Engineer: How does a binder cover a largely helical surface where oily side chains sit among charged ones, which are costly to bury without a partner? The target is a lysozyme inhibitor LprI N-terminal domain-containing protein from Pseudomonadota.

Its sequence: MTGKTFLLPIMLTALAAAPLSAQSVRQDYPGCDLTQQRTLKAPTGGTIRDPRQAHIAMRANILQADISTARKARRLSQAEAQKLWNAVTRIRRDANRFVAKQGFLSAGETASYDRALDGVAMRVCRG

The starting minibinder, of 91 residues: EEVLSLPEPLEGPPWEDGEVLGIILIKDGKKLIIKNFRFKLDDDSDDNKKKIAKKFLKAYKKAKKKNPGKKVKARLDHPKINDLFKKFAKK

A model of the two together, with the target as the first chain:
Amino acid sequence: MTGKTFLLPIMLTALAAAPLSAQSVRQDYPGCDLTQQRTLKAPTGGTIRDPRQAHIAMRANILQADISTARKARRLSQAEAQKLWNAVTRIRRDANRFVAKQGFLSAGETASYDRALDGVAMRVCRG
Amino acid sequence: EEVLSLPEPLEGPPWEDGEVLGIILIKDGKKLIIKNFRFKLDDDSDDNKKKIAKKFLKAYKKAKKKNPGKKVKARLDHPKINDLFKKFAKK
């Protein structure tokens, strides 16, 4: 943001408001805040009893909503949006299968799913 | 209209079904609660768009009131309706 030095000494700004009053991708796409997404804690409940499973499911929900937002904003083609949506569905389903089989999701499995979800997020966020 | 506070899967993709998806995120430290909303968009009239934005505004204000001191973010997946919502929420 502009700092008009000689006229506005208090325009020692934090990182500025914005040219064009543009809103950042992070404001409209919560799934793009990868630090928050990797560390989020989600409530368990319903058919989801495992905390790591809940974490993956919550990330998946947020990211699929972001894909829908990006498609409706025409930032993604229909084919790309469908592909990304389906990829997230497969990740969620695969995590659910492991929990159904073994009763929990391991730290290693969770890290692998987080990495896969990061990949989808980067395509939505044009990172 | 549903409010989902648990990590149940979204039905979808909703972008081609005449529906608008709303999300409210409530952050308390590392804990994150998501509430999902689904609105039917019967037609593209300005009145329907305003109606959805106002319904979502009520839900947003309720979430803020029930979660004092927590960061509450909200948005709709329809660009024009989301712009209306954000305009109403500023005032």

Analyst: All effects on binding here are estimated from modeled structures, with none tested experimentally.

Engineer: Should changing the binder's Asp77 to Ile make it bind worse than the start?

Analyst: Yes, far worse by prediction, so the start remains the working design. This loop aspartate hydrogen-bonds to target Ser68 and forms a salt bridge with Lys72. Isoleucine can do neither, a likely cause, though the variant cannot be placed reliably.

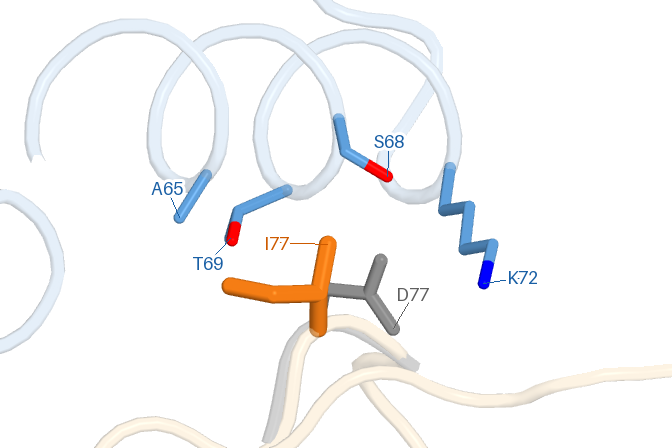
Asp77 to Ile, overlaid on the earlier pose near target Ser68, Thr69 and Lys72, with the old side chain gray, the new orange and target residues blue. Each close-up shows one of several predicted models, with close polar atoms joined by dashes; some don't hold up in repeat predictions, and the text doesn't count them.

Engineer: Briefly: Leu25 to Trp and binding?

Analyst: A predicted improvement, which we keep. On the first strand, leucine touches target Pro30 and Ile62, while tryptophan lies against Asp28 and Pro30. Its broad ring may cover that patch better, although binder Lys30 loses a backbone hydrogen bond to target Lys41.

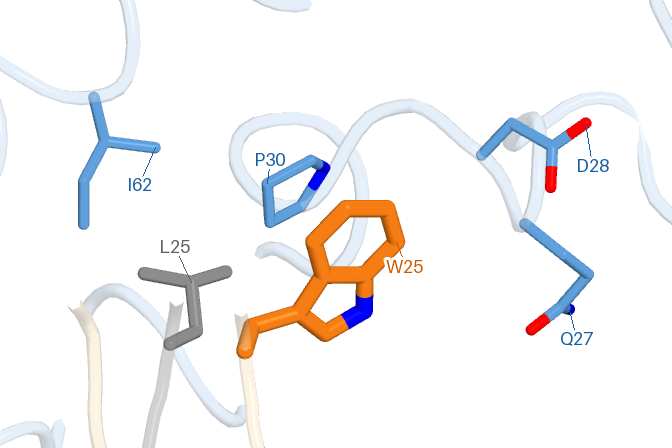
Leu25 to Trp, near target Asp28, Pro30 and Ile62.

Engineer: Will the target be bound less tightly after Leu32 to Thr and Ile34 to Phe?

Analyst: No, far more tightly in the model, and both carry forward. On the second strand, position 32 touches target Gln36 either way. Phe34 retains target Met58 and Ile62 and adds Pro30, Gln36 and Leu40. Filling that mostly nonpolar patch plausibly helps, but neither mutation appears alone.

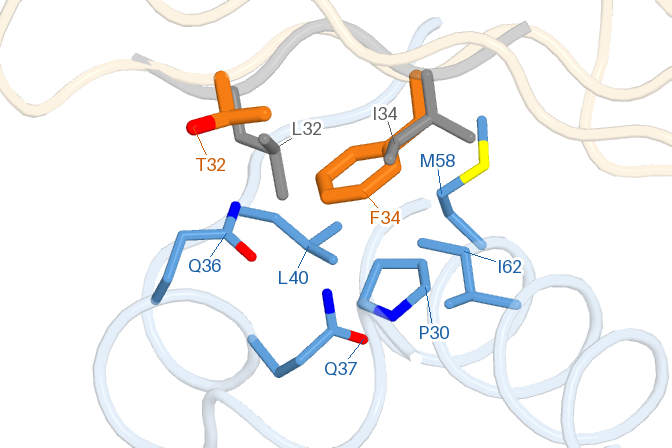
Ile34 to Phe and Leu32 to Thr, with target Pro30, Gln36, Leu40, Met58 and Ile62.

Engineer: Should Pro7 to Met with Thr32 to Ile bind worse than the working design?

Analyst: Yes, it is predicted to be far worse, so both are dropped. The loop proline nestles against target Pro43, Ile48, Ala57 and Met58, its backbone bonding to Arg92. Methionine retains only Ile48. Position 32 still meets target Gln36, so the loop is the likelier cause.

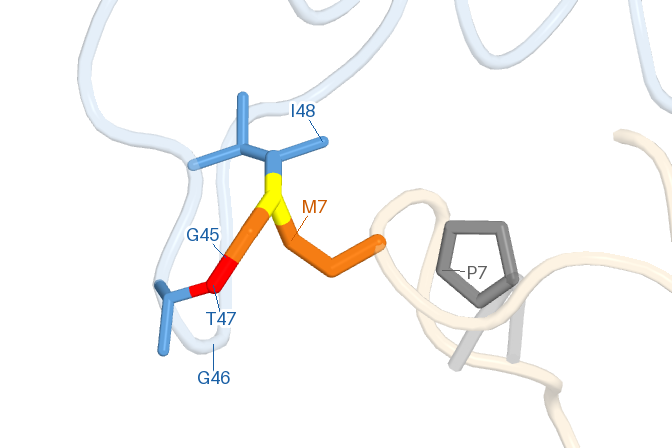
Pro7 to Met near target Gly45 and Ile48, with the old binder overlaid on the new pose.

Engineer: What do Pro7 to Leu and Asn36 to Ile do for binding?

Analyst: They are expected to improve it, and both join the working design. Leu7 trades target Pro43 for Thr44, Gly45 and Ala54. On the second strand, Ile36 rests on target Asn61, which asparagine only grazed, and the backbones of binder Ser5 and Leu6 gain hydrogen bonds to that residue. Either mutation could be responsible.

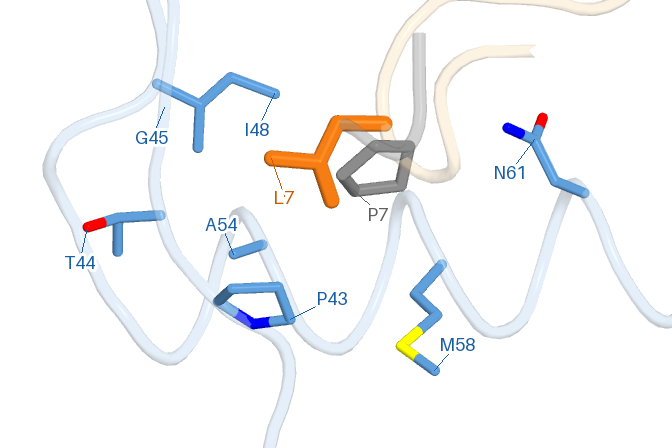
Pro7 to Leu, among target Thr44, Gly45, Ile48, Ala54 and Met58.

Engineer: Is the target held less tightly after Pro9 to Tyr and Trp15 to Tyr?

Analyst: Yes, less tightly as modeled, so neither stays. Loop position 9 keeps touching target Arg92. Trp15 spreads across target Ile67, Ser68, Arg71, Lys72, Gln78, Ala81 and Trp85, whereas tyrosine keeps only Gln78 and hydrogen-bonds to Gln82. The smaller ring probably fills this site poorly.

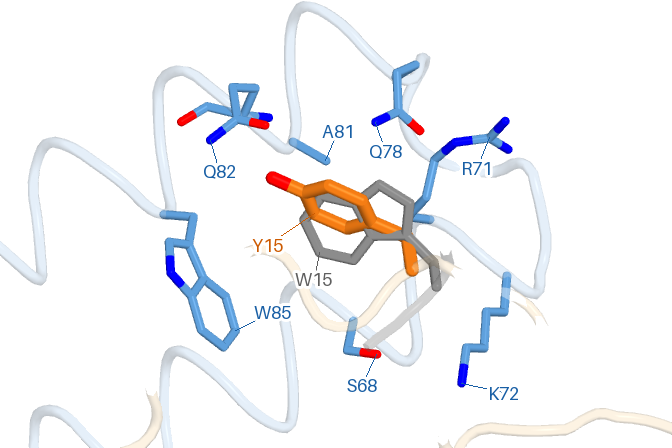
Trp15 to Tyr, with target Arg71, Gln78, Gln82 and Trp85.

Engineer: Would a design with Ile36 to Ala and Arg75 to Lys bind worse?

Analyst: Yes, far worse in the prediction, and it is set aside. Ala36 loses target Asn61, as does the backbone of binder Ser5. On the third strand, Lys75 preserves arginine's bonds to target Asp28, Asp66 and Thr69. Lost packing may explain the drop, though the shorter lysine could contribute.

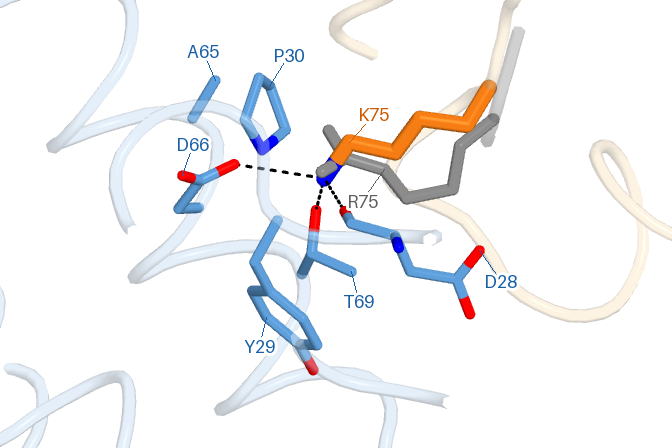
Arg75 to Lys, beside target Asp28, Asp66 and Thr69.

Engineer: In short, Leu7 to Pro with Lys86 to Thr?

Analyst: Essentially no predicted effect, so the working design stands. Proline restores its earlier contacts, and position 86, on the second helix, loses only a glancing touch of target Asp28. This hints that Ile36 matters more than Leu7 in their joint gain.

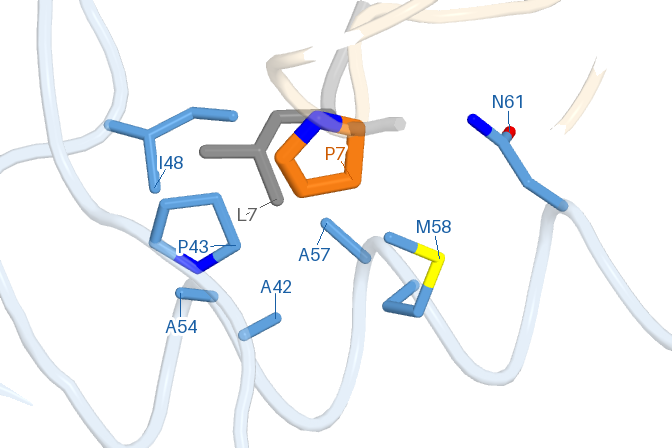
Leu7 to Pro, near target Pro43, Ile48, Ala57 and Met58.

Engineer: Will binding be looser after Trp15 to His and Lys86 to His?

Analyst: Yes, looser as computed, and both are left behind. Like tyrosine, His15 reaches target Gln78 and Gln82 but forfeits tryptophan's broad packing. His86 has no lasting contact, but lysine had little to lose, which points toward position 15.

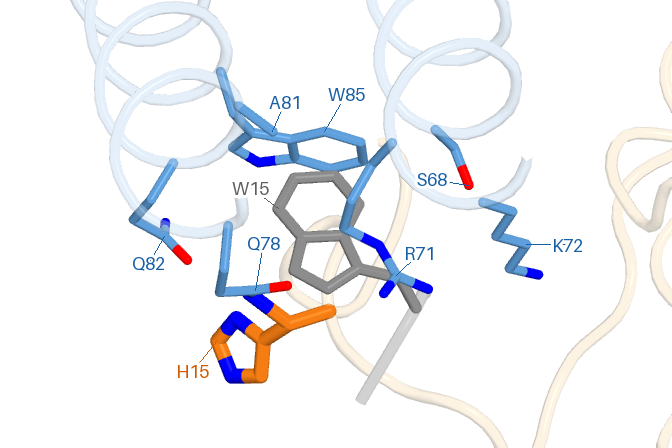
Trp15 to His, with target Arg71, Gln78, Gln82 and Trp85.

Engineer: Should Ile36 to Ser with Arg75 to Tyr bind worse than the working design?

Analyst: Yes, the estimate is far worse, so we keep neither. Ser36 gives up target Asn61. Tyr75 touches target Pro30 and Thr69 and hydrogen-bonds to Asp66, but a neutral ring cannot replace arginine's salt bridge. Both losses may count.

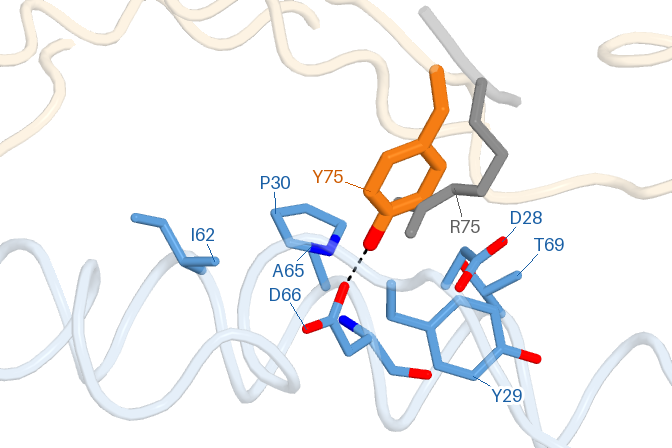
Arg75 to Tyr, beside target Pro30, Asp66 and Thr69.

Engineer: Briefly: Glu8 to Gln plus Pro9 to Glu, and binding?

Analyst: No clear change is expected, and neither is adopted. Position 8 bonds to target Asn61 through its backbone, which either residue supplies. Glu9 stays against target Arg92 and adds a salt bridge to Arg93, perhaps offset by losing proline's rigidity.

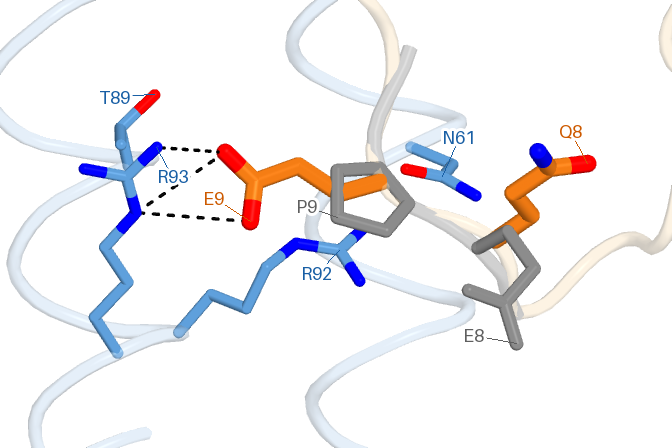
Pro9 to Glu and Glu8 to Gln, near target Asn61, Arg92 and Arg93.

Engineer: Will the target be bound less tightly after Lys73 to Glu and Asp77 to Ala?

Analyst: Yes, far less tightly by prediction, so both are rejected. On the third strand, Glu73 loses lysine's hydrogen bond to the backbone of target Gln27. Ala77 touches only target Thr69, without the bonds to Ser68 and Lys72. Alongside the isoleucine result, this suggests that the aspartate's carboxylate matters.

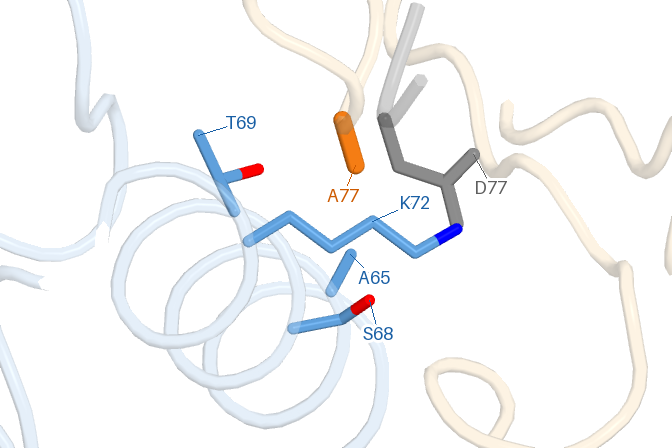
Asp77 to Ala, with target Ser68, Thr69 and Lys72.

Engineer: Would the His78 to Glu design bind worse?

Analyst: No, about the same in the model, so histidine stays. This loop position goes from brushing target Lys72 to forming a salt bridge with it. The attraction may only repay the cost of shedding water.

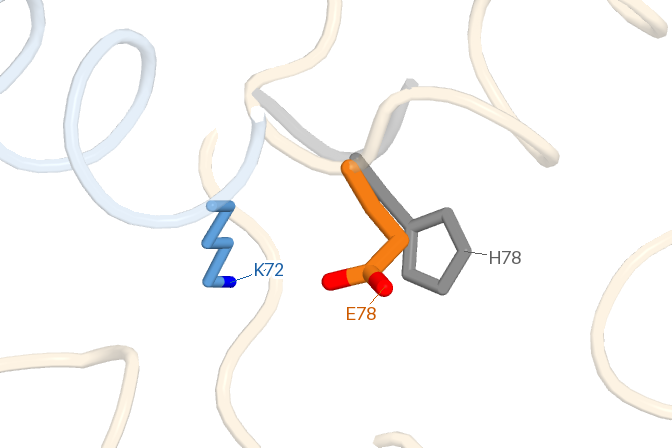
His78 to Glu, beside target Lys72.

Engineer: And the effect of Pro13 to Val with Glu19 to Asp?

Analyst: Little or none is predicted, and the working design stands. Valine loosens the loop's contact with target Trp85, apparently at little cost. At the first strand's position 19, the backbone bond to target Lys72 survives the shorter side chain.

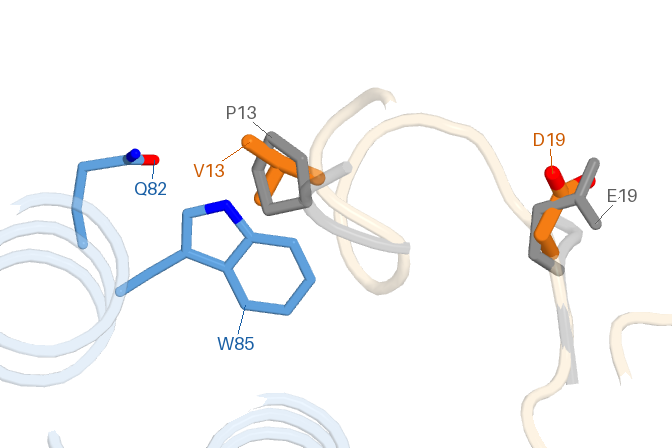
Pro13 to Val and Glu19 to Asp, with target Gln82 and Trp85.

Engineer: Is the target held less tightly after Glu11 to Pro?

Analyst: No, about equally tightly as modeled, so glutamate remains. Either residue in this loop merely skims target Trp85, probably leaving little to gain or lose.

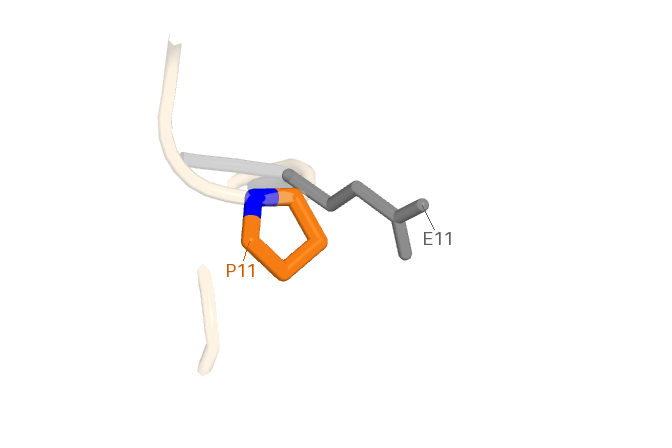
Glu11 to Pro, with no target residue close enough to draw.

Engineer: Should Trp25 to Leu with Lys86 to Asn bind worse?

Analyst: Yes, the prediction is worse, and neither is kept. Leucine retains target Pro30 but loses Asp28, which tryptophan covers in the working design. Asn86 gives up only a marginal contact. This agrees with the earlier preference for tryptophan on its own.

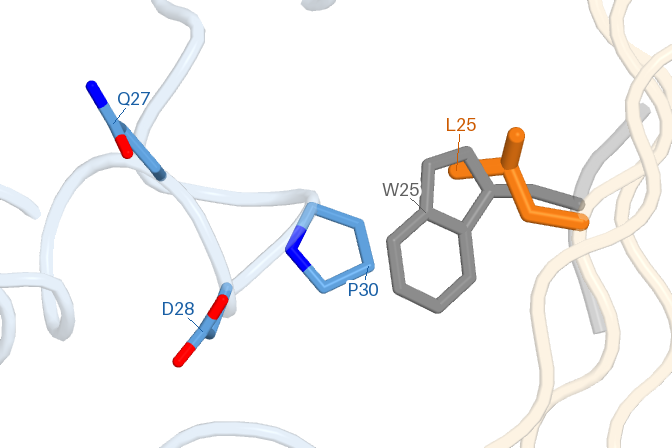
Trp25 to Leu, near target Gln27, Asp28 and Pro30.

Engineer: Which design ranks best overall?

Analyst: The one combining Pro7 to Leu, Leu25 to Trp, Leu32 to Thr, Ile34 to Phe and Asn36 to Ile. It is predicted to bind far better than the start, with a confidently modeled interface.

Its sequence: EEVLSLLEPLEGPPWEDGEVLGIIWIKDGKKTIFKIFRFKLDDDSDDNKKKIAKKFLKAYKKAKKKNPGKKVKARLDHPKINDLFKKFAKK

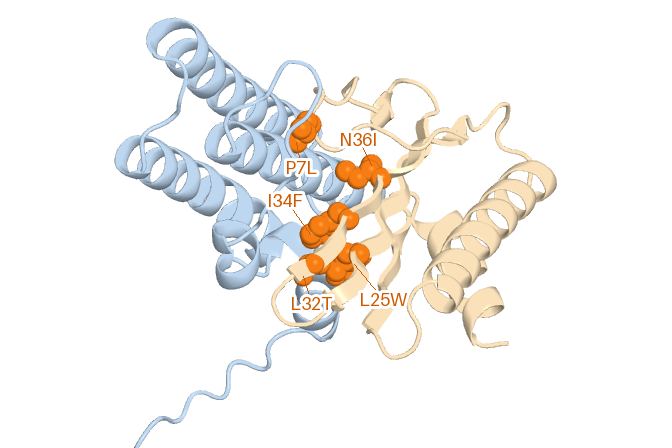
The whole final complex, with the target pale blue, the binder pale orange and side chains that differ from the start as orange spheres.

Engineer: What does this target want from a binder?

Analyst: The predictions favor broad aromatic packing: binder Trp15 between target Arg71 and Trp85, Trp25 on target Pro30, and Phe34 over target Leu40, Met58 and Ile62. They also favor isoleucine at binder position 36 against target Asn61, and leucine or proline at position 7. Around that packing, they favor matched charges, with binder Arg75 facing target Asp66 and binder Asp77 facing target Lys72.

Designs rank lower with smaller rings at 15, leucine at 25, methionine at 7, small residues at 36 alongside a replacement for Arg75, or nonpolar residues at 77. Of these preferences, only those at 25 and 77 rest on single mutations. Extra salt bridges from binder positions 9 and 78 bring no predicted gain.